Reshaping an antibody against a Shewanella oxidoreductase

Our starting design is an antibody Fv posed against an SDR family NAD(P)-dependent oxidoreductase from Shewanella, possibly just one domain of it. Every structure and binding outcome here comes from a model, and none is measured.

Target: MTHTNISTSQHKVAIVTGASRGIGAATAKLLGAQGYSVCVNYHKQLQAAEQVVNDIKSAGGQAIAIQADVSKEVDVVRLFAETAQQLGVVTHLVNNVGVLFTQSKLVDMSLARFNRVMNTNASSCFLCCREAIKTMQAGSAIVNVSSAASRSGAPNEYIPVQLQSAGFRAA

Starting heavy and light chains: VH: EVQLQQSGPELVKPGASVKISCKASGYVFTNFGYNWMKQSPEKSLEWIGEINAKNGETTDNQKFKAKATLTVDKSSSTAYMQLKSLTSEDSAVYYCARDKFNYWGQGTSVTVSS VL: DIVLTQSPASLAVSLGQRATISCRASESLLLRAYDQLQWYQQKPGQPPKVLIYAGSFLQSGVPARFSGSGSGTDFSLNIHPVEEDDIAMYFCQQLKSFPFTFGGGTKLEIK

Co-folded model of the target and the binder:
């Protein structure tokens, strides 16, 4: 009977993308408080990400910070591999990365630039979801964060990916 | 800091039993499994088994099933391996490691001599 | 059981040169898009230390002169340039199936 390392050590491991500030940081801290081992993904804000990790650890939780540009496939593959190495098999993904614009910046933006921004955000979500699905089993979850402004029509806060709650189960 | 501290060296007679401890610190003990390895004097490494610290379930290498018993004590964040009916062939260095083998204890030398 | 065959058993390399250690598995180590192979360095009196995980990913804190390559059944550990600190035993390990198994080891020396 063949056994895999995925089936022998199972606890809740979450990756939160863009988790150095804002909603991502708050989500990471909440998951840590609920007993998840948390990967705090960040792109550029090392000091902020380390503070989130320290806050989780000070509360008795478990967390690490991993630098990755989640719009880049090589970075996403590494992010998931390193999280699994340090914390265990990833069971939860919170896609929180998105580029935010104010209304004043929209009037200055070319259509070409807008399309690059939207494609980058969609690619980030796709790459992370695809990687998560490779290893997730029954009881796993992916959450895609969107701005309440998108659903409510609130001006000048976000150009977000729609919030989607999705459970995936292994057959 | 993630640390695994093993108990000290053992010098024992044939037929005896020994219980090796592996005390974890710096992280949430019950989130991980704990592996045990034997390294013989010729440097070969063999995996003995793994224990899940949350529920106490083990996965054992059949070669060692009659020799080694794995347990955990959640309250002290300590994993244990008991070796029984010792012979000179059990003389080795024994290691514990956390489930992805990225953290190892320092090793426990067991010497079985008459 | 998955058998891992390391070669060579012993390797002597001049400082600054390339050392290459091979690990061949009796079956593919690929599981859910990742090769379940790790490389270790072990110095005398110390436990093994992970160098490479998942076939090719460099462990945090390990110098970039270590690299892993290969997939499926054939894997290599490369050290370039070799430094005096690299004198050690090197092992591969598979993490795909129980029982987890190790290669026989490769002793690296400086000539």
């Amino acid at each position: 009977m063949t056994h895999t390392n995925i089936s022998t050590s199972q606890h809740k491991v979450a990756i939160v993308t863009g988790a150095s500030r804002g909603i991502g940081a708050a989500t990471a801290k909440l998951l840590g408080a609920q007993g998840y081992s948390v990967c705090v993904n960040y792109h550029k804000q090392l000091q902020a990400a380390e503070q989130v990790v320290n806050d989780i650890k000070s509360a008795g939780g478990q967390a690490i910070a991993i630098q990755a540009d989640v719009s880049k496939e090589v970075d996403v593959v590494r992010l998931f591999a390193e999280t699994a190495q340090q914390l265990g098999v990833v069971t939860h993904l919170v896609n929180n990365v998105g580029v935010l614009f104010t209304q004043s910046k929209l009037v200055d933006m070319s259509l070409a630039r807008f399309n690059r921004v939207m494609n980058t955000n969609a690619s980030s979500c796709f790459l992370c979801c695809r990687e998560a699905i490779k290893t997730m089993q029954a009881g796993s979850a992916i959450v895609n964060v969107s701005s309440a402004a998108s659903r409510s029509g609130a001006p000048n806060e976000y150009i977000p990916v729609q919030l989607q709650s999705a459970g995936f189960r292994a057959a | 800091e993630v640390q695994l501290q093993q108990s000290g060296p053992e010098l024992v007679k044939p037929g005896a039993s020994v219980k090796i401890s592996c005390k974890a610190s710096g992280y949430v003990f019950t989130n991980f499994g704990y592996n045990w390895m034997k390294q013989s004097p010729e440097k070969s490494l063999e995996w003995i088994g793994e224990i899940n610290a949350k529920n106490g379930e083990t996965t054992d290498n059949q070669k060692f099933k009659a020799k080694a018993t794995l347990t955990v004590d959640k309250s002290s964040s300590t994993a244990y391996m008991q070796l029984k009916s010792l012979t000179s062939e059990d003389s080795a260095v024994y290691y514990c490691a956390r489930d992805k083998f990225n953290y190892w204890g320092q090793g426990t030398s067991v010497t079985v001599s008459s | 059981d998955i058998v891992l065959t390391q070669s060579p058993a012993s390797l002597a390399v001049s400082l600054g040169q390339r050392a290459t250690i091979s690990c061949r598995a009796s079956e593919s180590l690929l599981l859910r898009a990742y090769d379940q192979l790790q490389w270790y360095q072990q110095k005398p009196g110390q436990p093994p230390k992970v160098l490479i995980y998942a076939g090719s990913f460099l462990q945090s804190g390990v110098p970039a002169r270590f690299s892993g390559s290969g997939s499926g059944t054939d894997f290599s550990l490369n050290i370039h340039p070799v430094e005096e600190d690299d004198i050690a035993m090197y092992f591969c390990q598979q993490l795909k199936s129980f029982p987890f198994t190790f290669g026989g080891g490769t002793k690296l020396e400086i000539k």

Numbering runs sequentially along each chain. Antibody residues are marked heavy or light, and the others belong to the target. Both chains hold the target's N-terminal loop, while heavy CDR-H1 reaches strand residues S37 and Q62. CDR-H3 and the light chain meet the helix around Q85, and light CDR-L1 touches E131 and K134. Each mutant is compared with the best design so far, the reference.

1. True or false: with heavy V28A, heavy K100L and light R32E, the antibody is predicted to bind less well than the reference? True, and by a wide margin. In the reference, heavy V28 grazes G60 and Q62, heavy K100 rests on Q85, and light R32 lies against I6 and K134. The mutant finds no reliable pose. Losing two long, positive side chains may matter, but we cannot single out a cause.

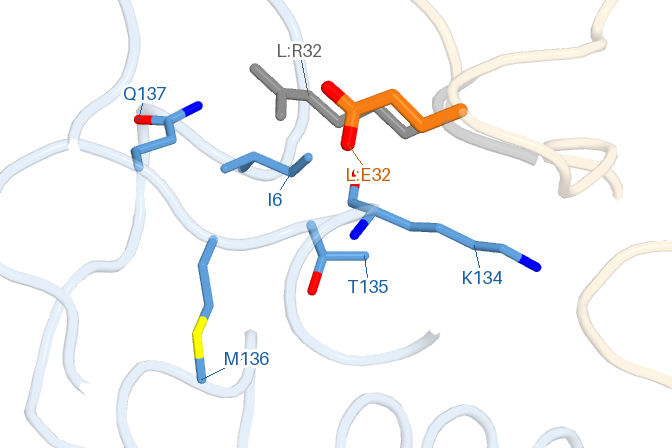
Light R32E, overlaid on the reference pose near target I6 and K134, with the old side chain gray, the new one orange and the target blue. Here and below, any dashes link polar atoms that lie close in one sampled model; the text counts only contacts that most of the models share.

2. If the antibody carried heavy Y103R and light F98Y, would its predicted binding strengthen? No, it would weaken. Heavy 103 loses its faint touch on Q86. In CDR-L3, light Y98 lies against H3 and N5 but lacks the backbone-to-backbone hydrogen bond that phenylalanine makes with H3. A new contact between light Y34 and T135 apparently fails to compensate.

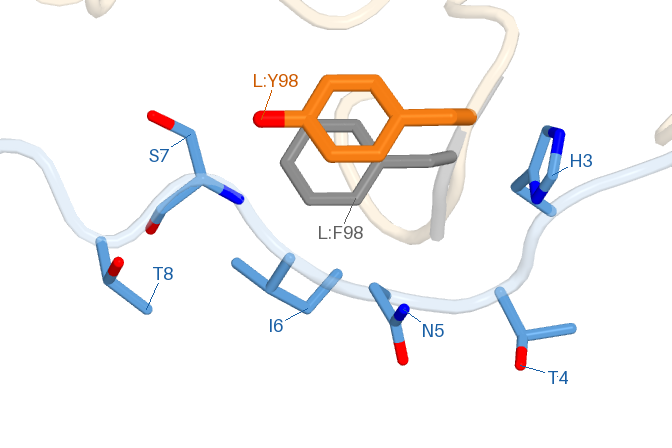
Light F98Y beside target H3 through T8.

3. Would you keep or drop a mutant with heavy N31R and heavy F32T? Drop it, since predicted binding suffers badly. Heavy N31 hydrogen-bonds to H11, S37 and Q62, while heavy F32 covers Q62 and L87. With both replaced, no dependable pose emerges. Threonine may be too small to stand in for the ring, or arginine too long for its site.

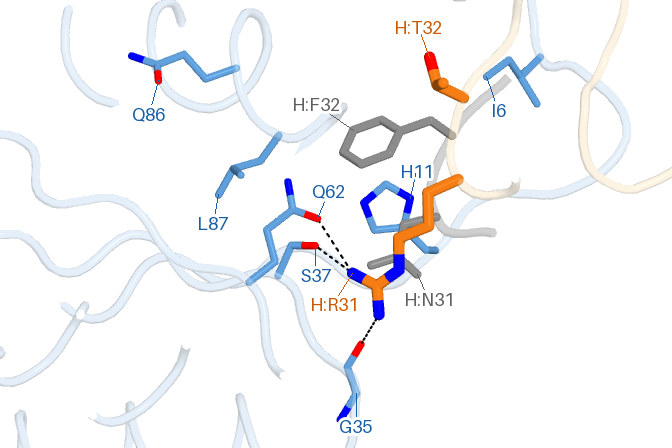
Heavy N31R and F32T near target H11, S37, Q62 and L87.

4. Is heavy N31F with heavy K100R an upgrade? Yes, a predicted upgrade, and our new reference. Heavy F31 keeps the backbone hydrogen bond to H11 and trades asparagine's side-chain bonds for packing against H11, G35 and Q62. A broad ring plausibly suits this patch. Heavy R100 rests on Q85 as lysine does, and heavy E50 gains a bond to S7. Either mutation could supply the gain.

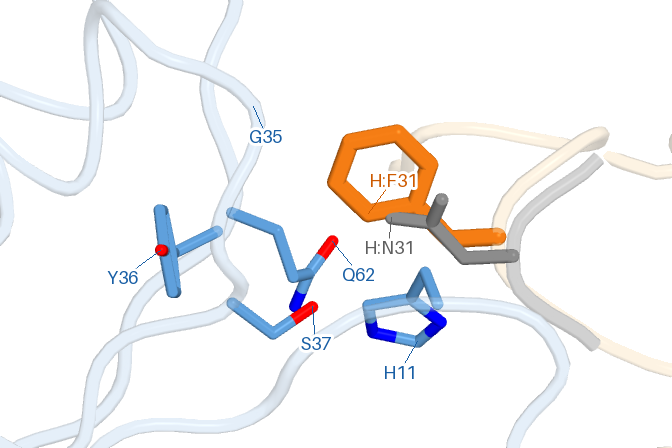
Heavy N31F among target H11, G35, S37 and Q62.

5. How do you rate heavy F31L with heavy N102S: better, worse or equivalent? Worse, by prediction. Leucine still meets H11 and Q62 and adds a backbone bond to S9, but misses G35. Heavy S102 bonds to Q85 in place of asparagine's bond to that residue's backbone. Heavy R100 gains a bond to Q85, while heavy E50 loses S7. The smaller side chains may fit less snugly.

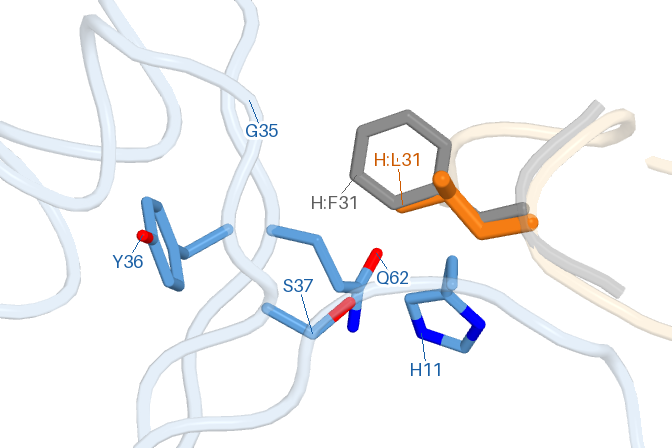
Heavy F31L near target H11, G35 and Q62.

6. How does a mutant with heavy G33A and heavy R100Y compare in predicted affinity? It falls short of the reference. Alanine brushes S7 through S9, where glycine has no lasting contact. Tyrosine keeps Q85, adds a backbone bond to it and spreads onto S7 and G88. Heavy E50 and D99 also gain bonds, though light Q59 loses its bond to Q85. These richer contacts do not explain the decline.

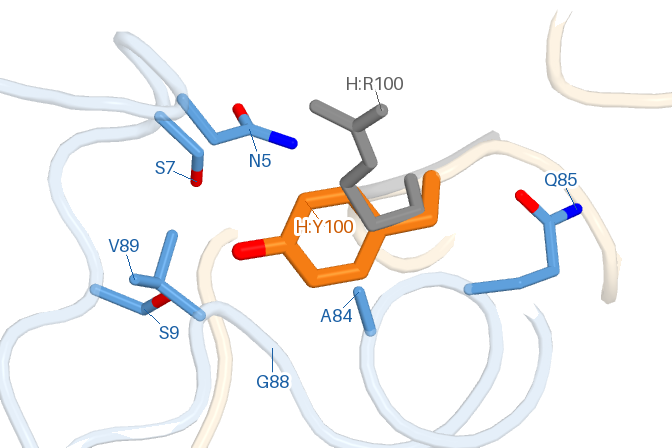
Heavy R100Y near target S7, Q85 and G88.

7. True or false: heavy R100V with light F98L lowers predicted binding? True, and sharply. Valine touches H3 as well as Q85, but the antibody shifts on the target and heavy E50 loses S7. Light 98, which only skims N5 and I6 in this reference, loses steady contact. A short, branched residue may support CDR-H3 poorly, although the lost light-chain ring could also be responsible.

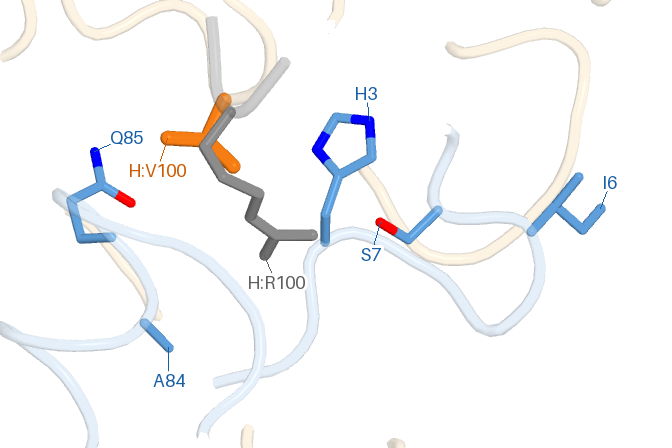
Heavy R100V near target H3 and Q85.

8. Would light E27I and light R32S make predicted binding stronger? No, it would stay about the same, so the reference stands. Light 27 has no regular target contact in either form. Light R32, now lying against Q137, gives way to a serine that just grazes M1 and K134. Neither CDR-L1 side chain seems essential here, unless their effects cancel.

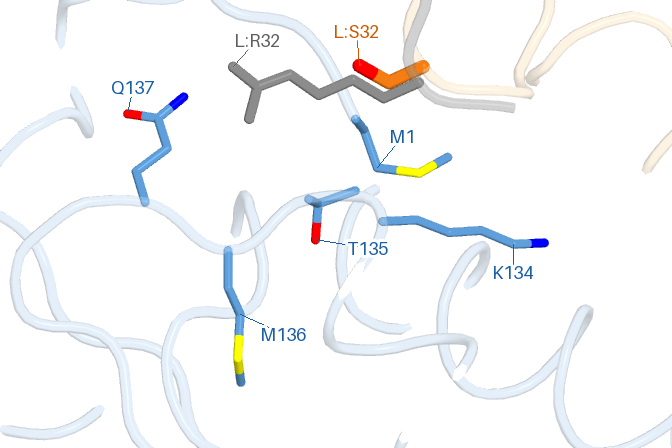
Light R32S near target M1, K134 and Q137.

9. Keep or drop heavy D99R with light F100I? Keep it: predicted binding improves, and this becomes the reference. Heavy D99 only brushes S7 through S9, whereas the longer arginine lies against N5 and Q10. Light I100 packs against T4, where phenylalanine has no stable contact. Although heavy E50 loses S7, both mutations engage the N-terminal loop, which may explain their joint benefit.

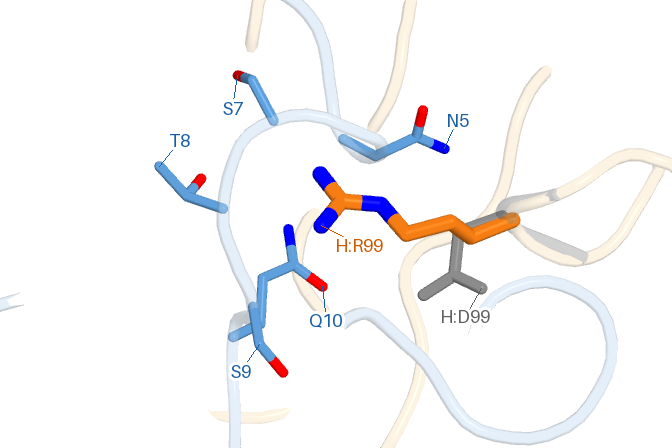
Heavy D99R beside target N5 and S7 through Q10.

10. Do heavy V28T, light S56Y and light L95V amount to an upgrade? Yes, the model favors them, and all three carry forward. Threonine is shaped like valine but has a hydroxyl, and it hydrogen-bonds to Q62 in place of valine's packing and backbone bond. Light V95 keeps the backbone bond to T4 and adds packing on I6. Light 56 makes no steady contact either way. The backbones of heavy T30 and F32 now bond to Q10, and F32 meets H11. In exchange, heavy G33 and R99 lose contacts with Q10, and heavy F31 leaves G35. This reseating may matter as much as any one side chain.

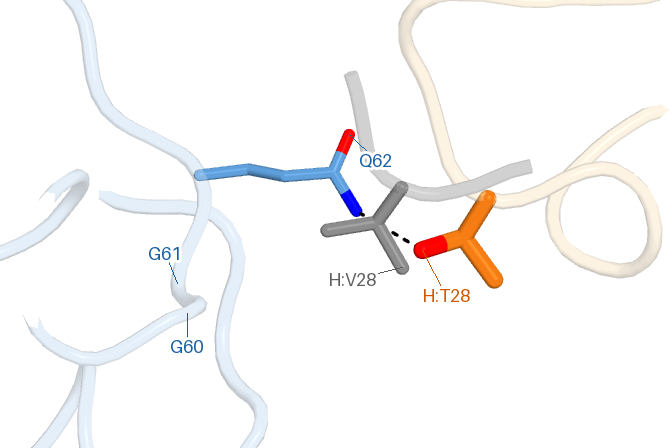
Heavy V28T beside target G60, G61 and Q62.

11. Is a mutant with heavy T30S and light Y34A better, worse or equivalent? It is predicted to be worse. Heavy 30 keeps its bond to Q10, which uses the backbone. Alanine at light 34, however, cannot replace tyrosine's hydrogen bond to E131, and heavy R100 loses its packing on Q85. The missing tyrosine is the likelier cause, though it is not tested alone.

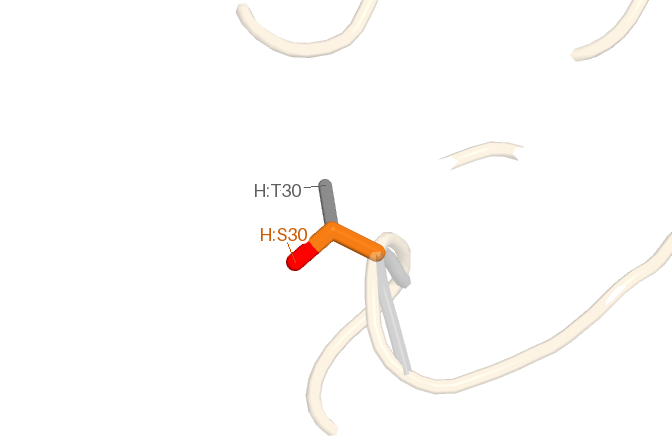
Heavy T30S, with no target residue near enough to be drawn.

12. Where does a mutant with light Y53W and light F98R stand in expected affinity? Far below the reference. Light Y53, a framework residue, sits against A81 and Q85. Light F98 now packs against H3 and T4 and pairs its backbone with T2. The mutant has no convincing pose. Tryptophan might crowd the helix, or flexible, charged arginine might fail to seat the loop.

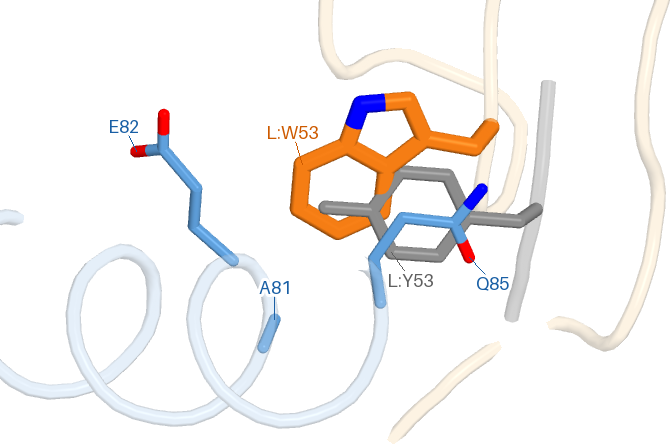
Light Y53W beside target A81, E82 and Q85.

13. True or false: heavy T28N with heavy R100P weakens modelled binding? True, and greatly. In this reference, heavy R100 bridges loop and helix, bonding to Q85 and the backbones of I6 and A84. Proline touches Q85, L87 and G88 but cannot donate hydrogen bonds. Heavy N28 bonds to the G60 backbone instead of Q62. The pose moves, and heavy T30 and F32 release Q10. Despite some new contacts, the broken bridge is a plausible cause.

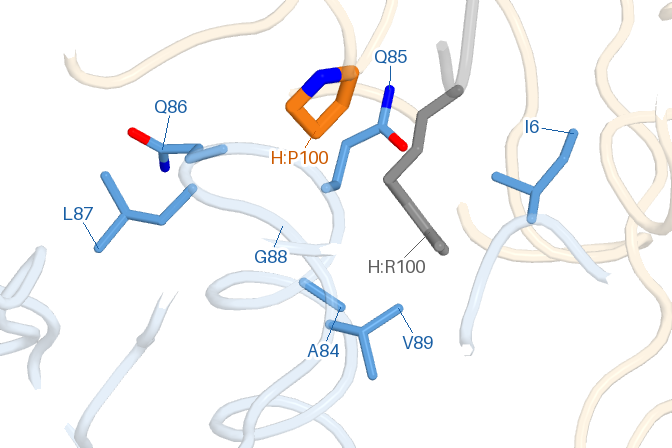
Heavy R100P near target I6 and A84 through V89.

14. Would heavy R99L and light S97R strengthen predicted binding? No, they would weaken it. Heavy R99 lies along N5 and now hydrogen-bonds to Q10, while nonpolar leucine meets L87 instead. Light 97 only grazes the N-terminal loop in either form. The antibody shifts, heavy T28 swaps Q62 for the G60 backbone, and heavy T30 and F32 lose Q10. Arginine at heavy 99 may help hold that loop in place.

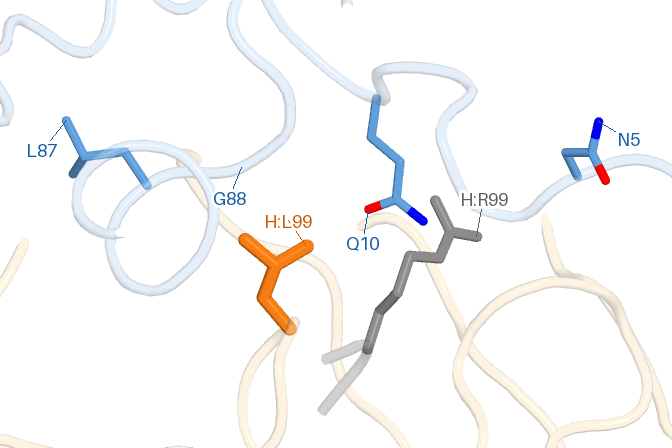
Heavy R99L near target N5, Q10 and L87.

15. Would you keep or drop heavy Y27P with heavy F32L? Drop it, as predicted binding falls steeply. Heavy Y27 hardly reaches Q62, but heavy F32 packs against H11 and L87 and bonds to Q10 through its backbone. No trustworthy pose remains. Proline may distort CDR-H1, or leucine may fill the ring's place poorly.

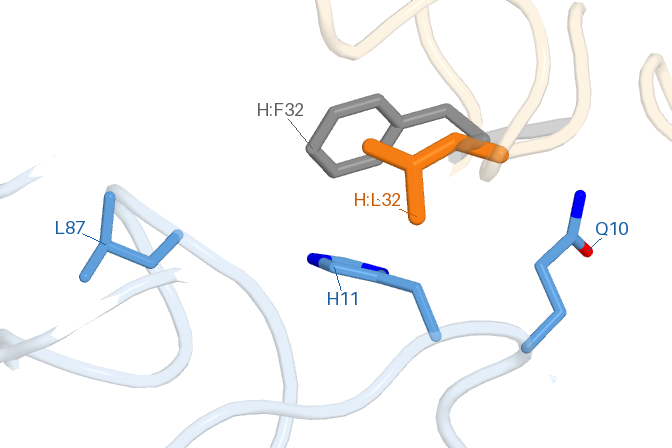
Heavy F32L, overlaid on the reference pose near target Q10, H11 and L87.

The best design is mutant 10, predicted to bind far better than the start, with a confidently modelled interface. It carries heavy V28T, N31F, D99R and K100R, and light S56Y, L95V and F100I.

Final sequences: VH: EVQLQQSGPELVKPGASVKISCKASGYTFTFFGYNWMKQSPEKSLEWIGEINAKNGETTDNQKFKAKATLTVDKSSSTAYMQLKSLTSEDSAVYYCARRRFNYWGQGTSVTVSS VL: DIVLTQSPASLAVSLGQRATISCRASESLLLRAYDQLQWYQQKPGQPPKVLIYAGYFLQSGVPARFSGSGSGTDFSLNIHPVEEDDIAMYFCQQVKSFPITFGGGTKLEIK

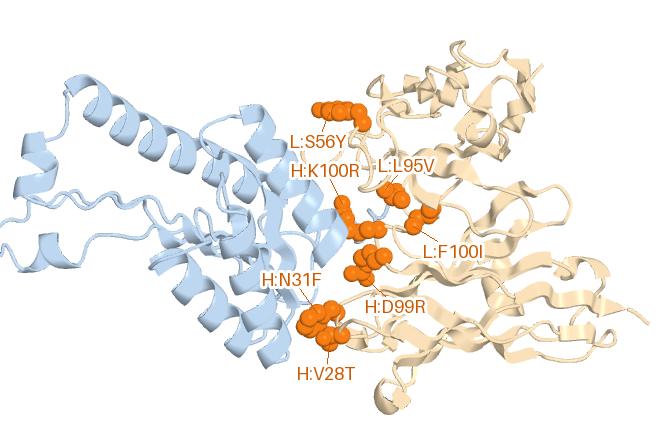
The final complex, with the target pale blue, the antibody pale orange and side chains that differ from the start as orange spheres.

What does this target want? Since mutations always come in groups, each preference is an inference. The predictions favor holding the N-terminal loop and the Q85 helix together, with long, hydrogen-bonding arginines at heavy 99 for N5 and Q10 and at heavy 100 for I6, A84 and Q85. They favor phenylalanines at heavy 31 and 32 against H11, Q62 and L87, and a small hydroxyl side chain at heavy 28 for Q62.

On the light chain, they favor branched nonpolar residues at 95 and 100 against I6 and T4, and phenylalanine at 98 against H3 and T4. Light Y53 covers the helix, and light Y34 supplies a hydroxyl to E131. The predictions argue against shrinking the CDR-H1 rings, replacing light F98, or putting nonpolar or aromatic residues in place of the two arginines, even when new contacts appear.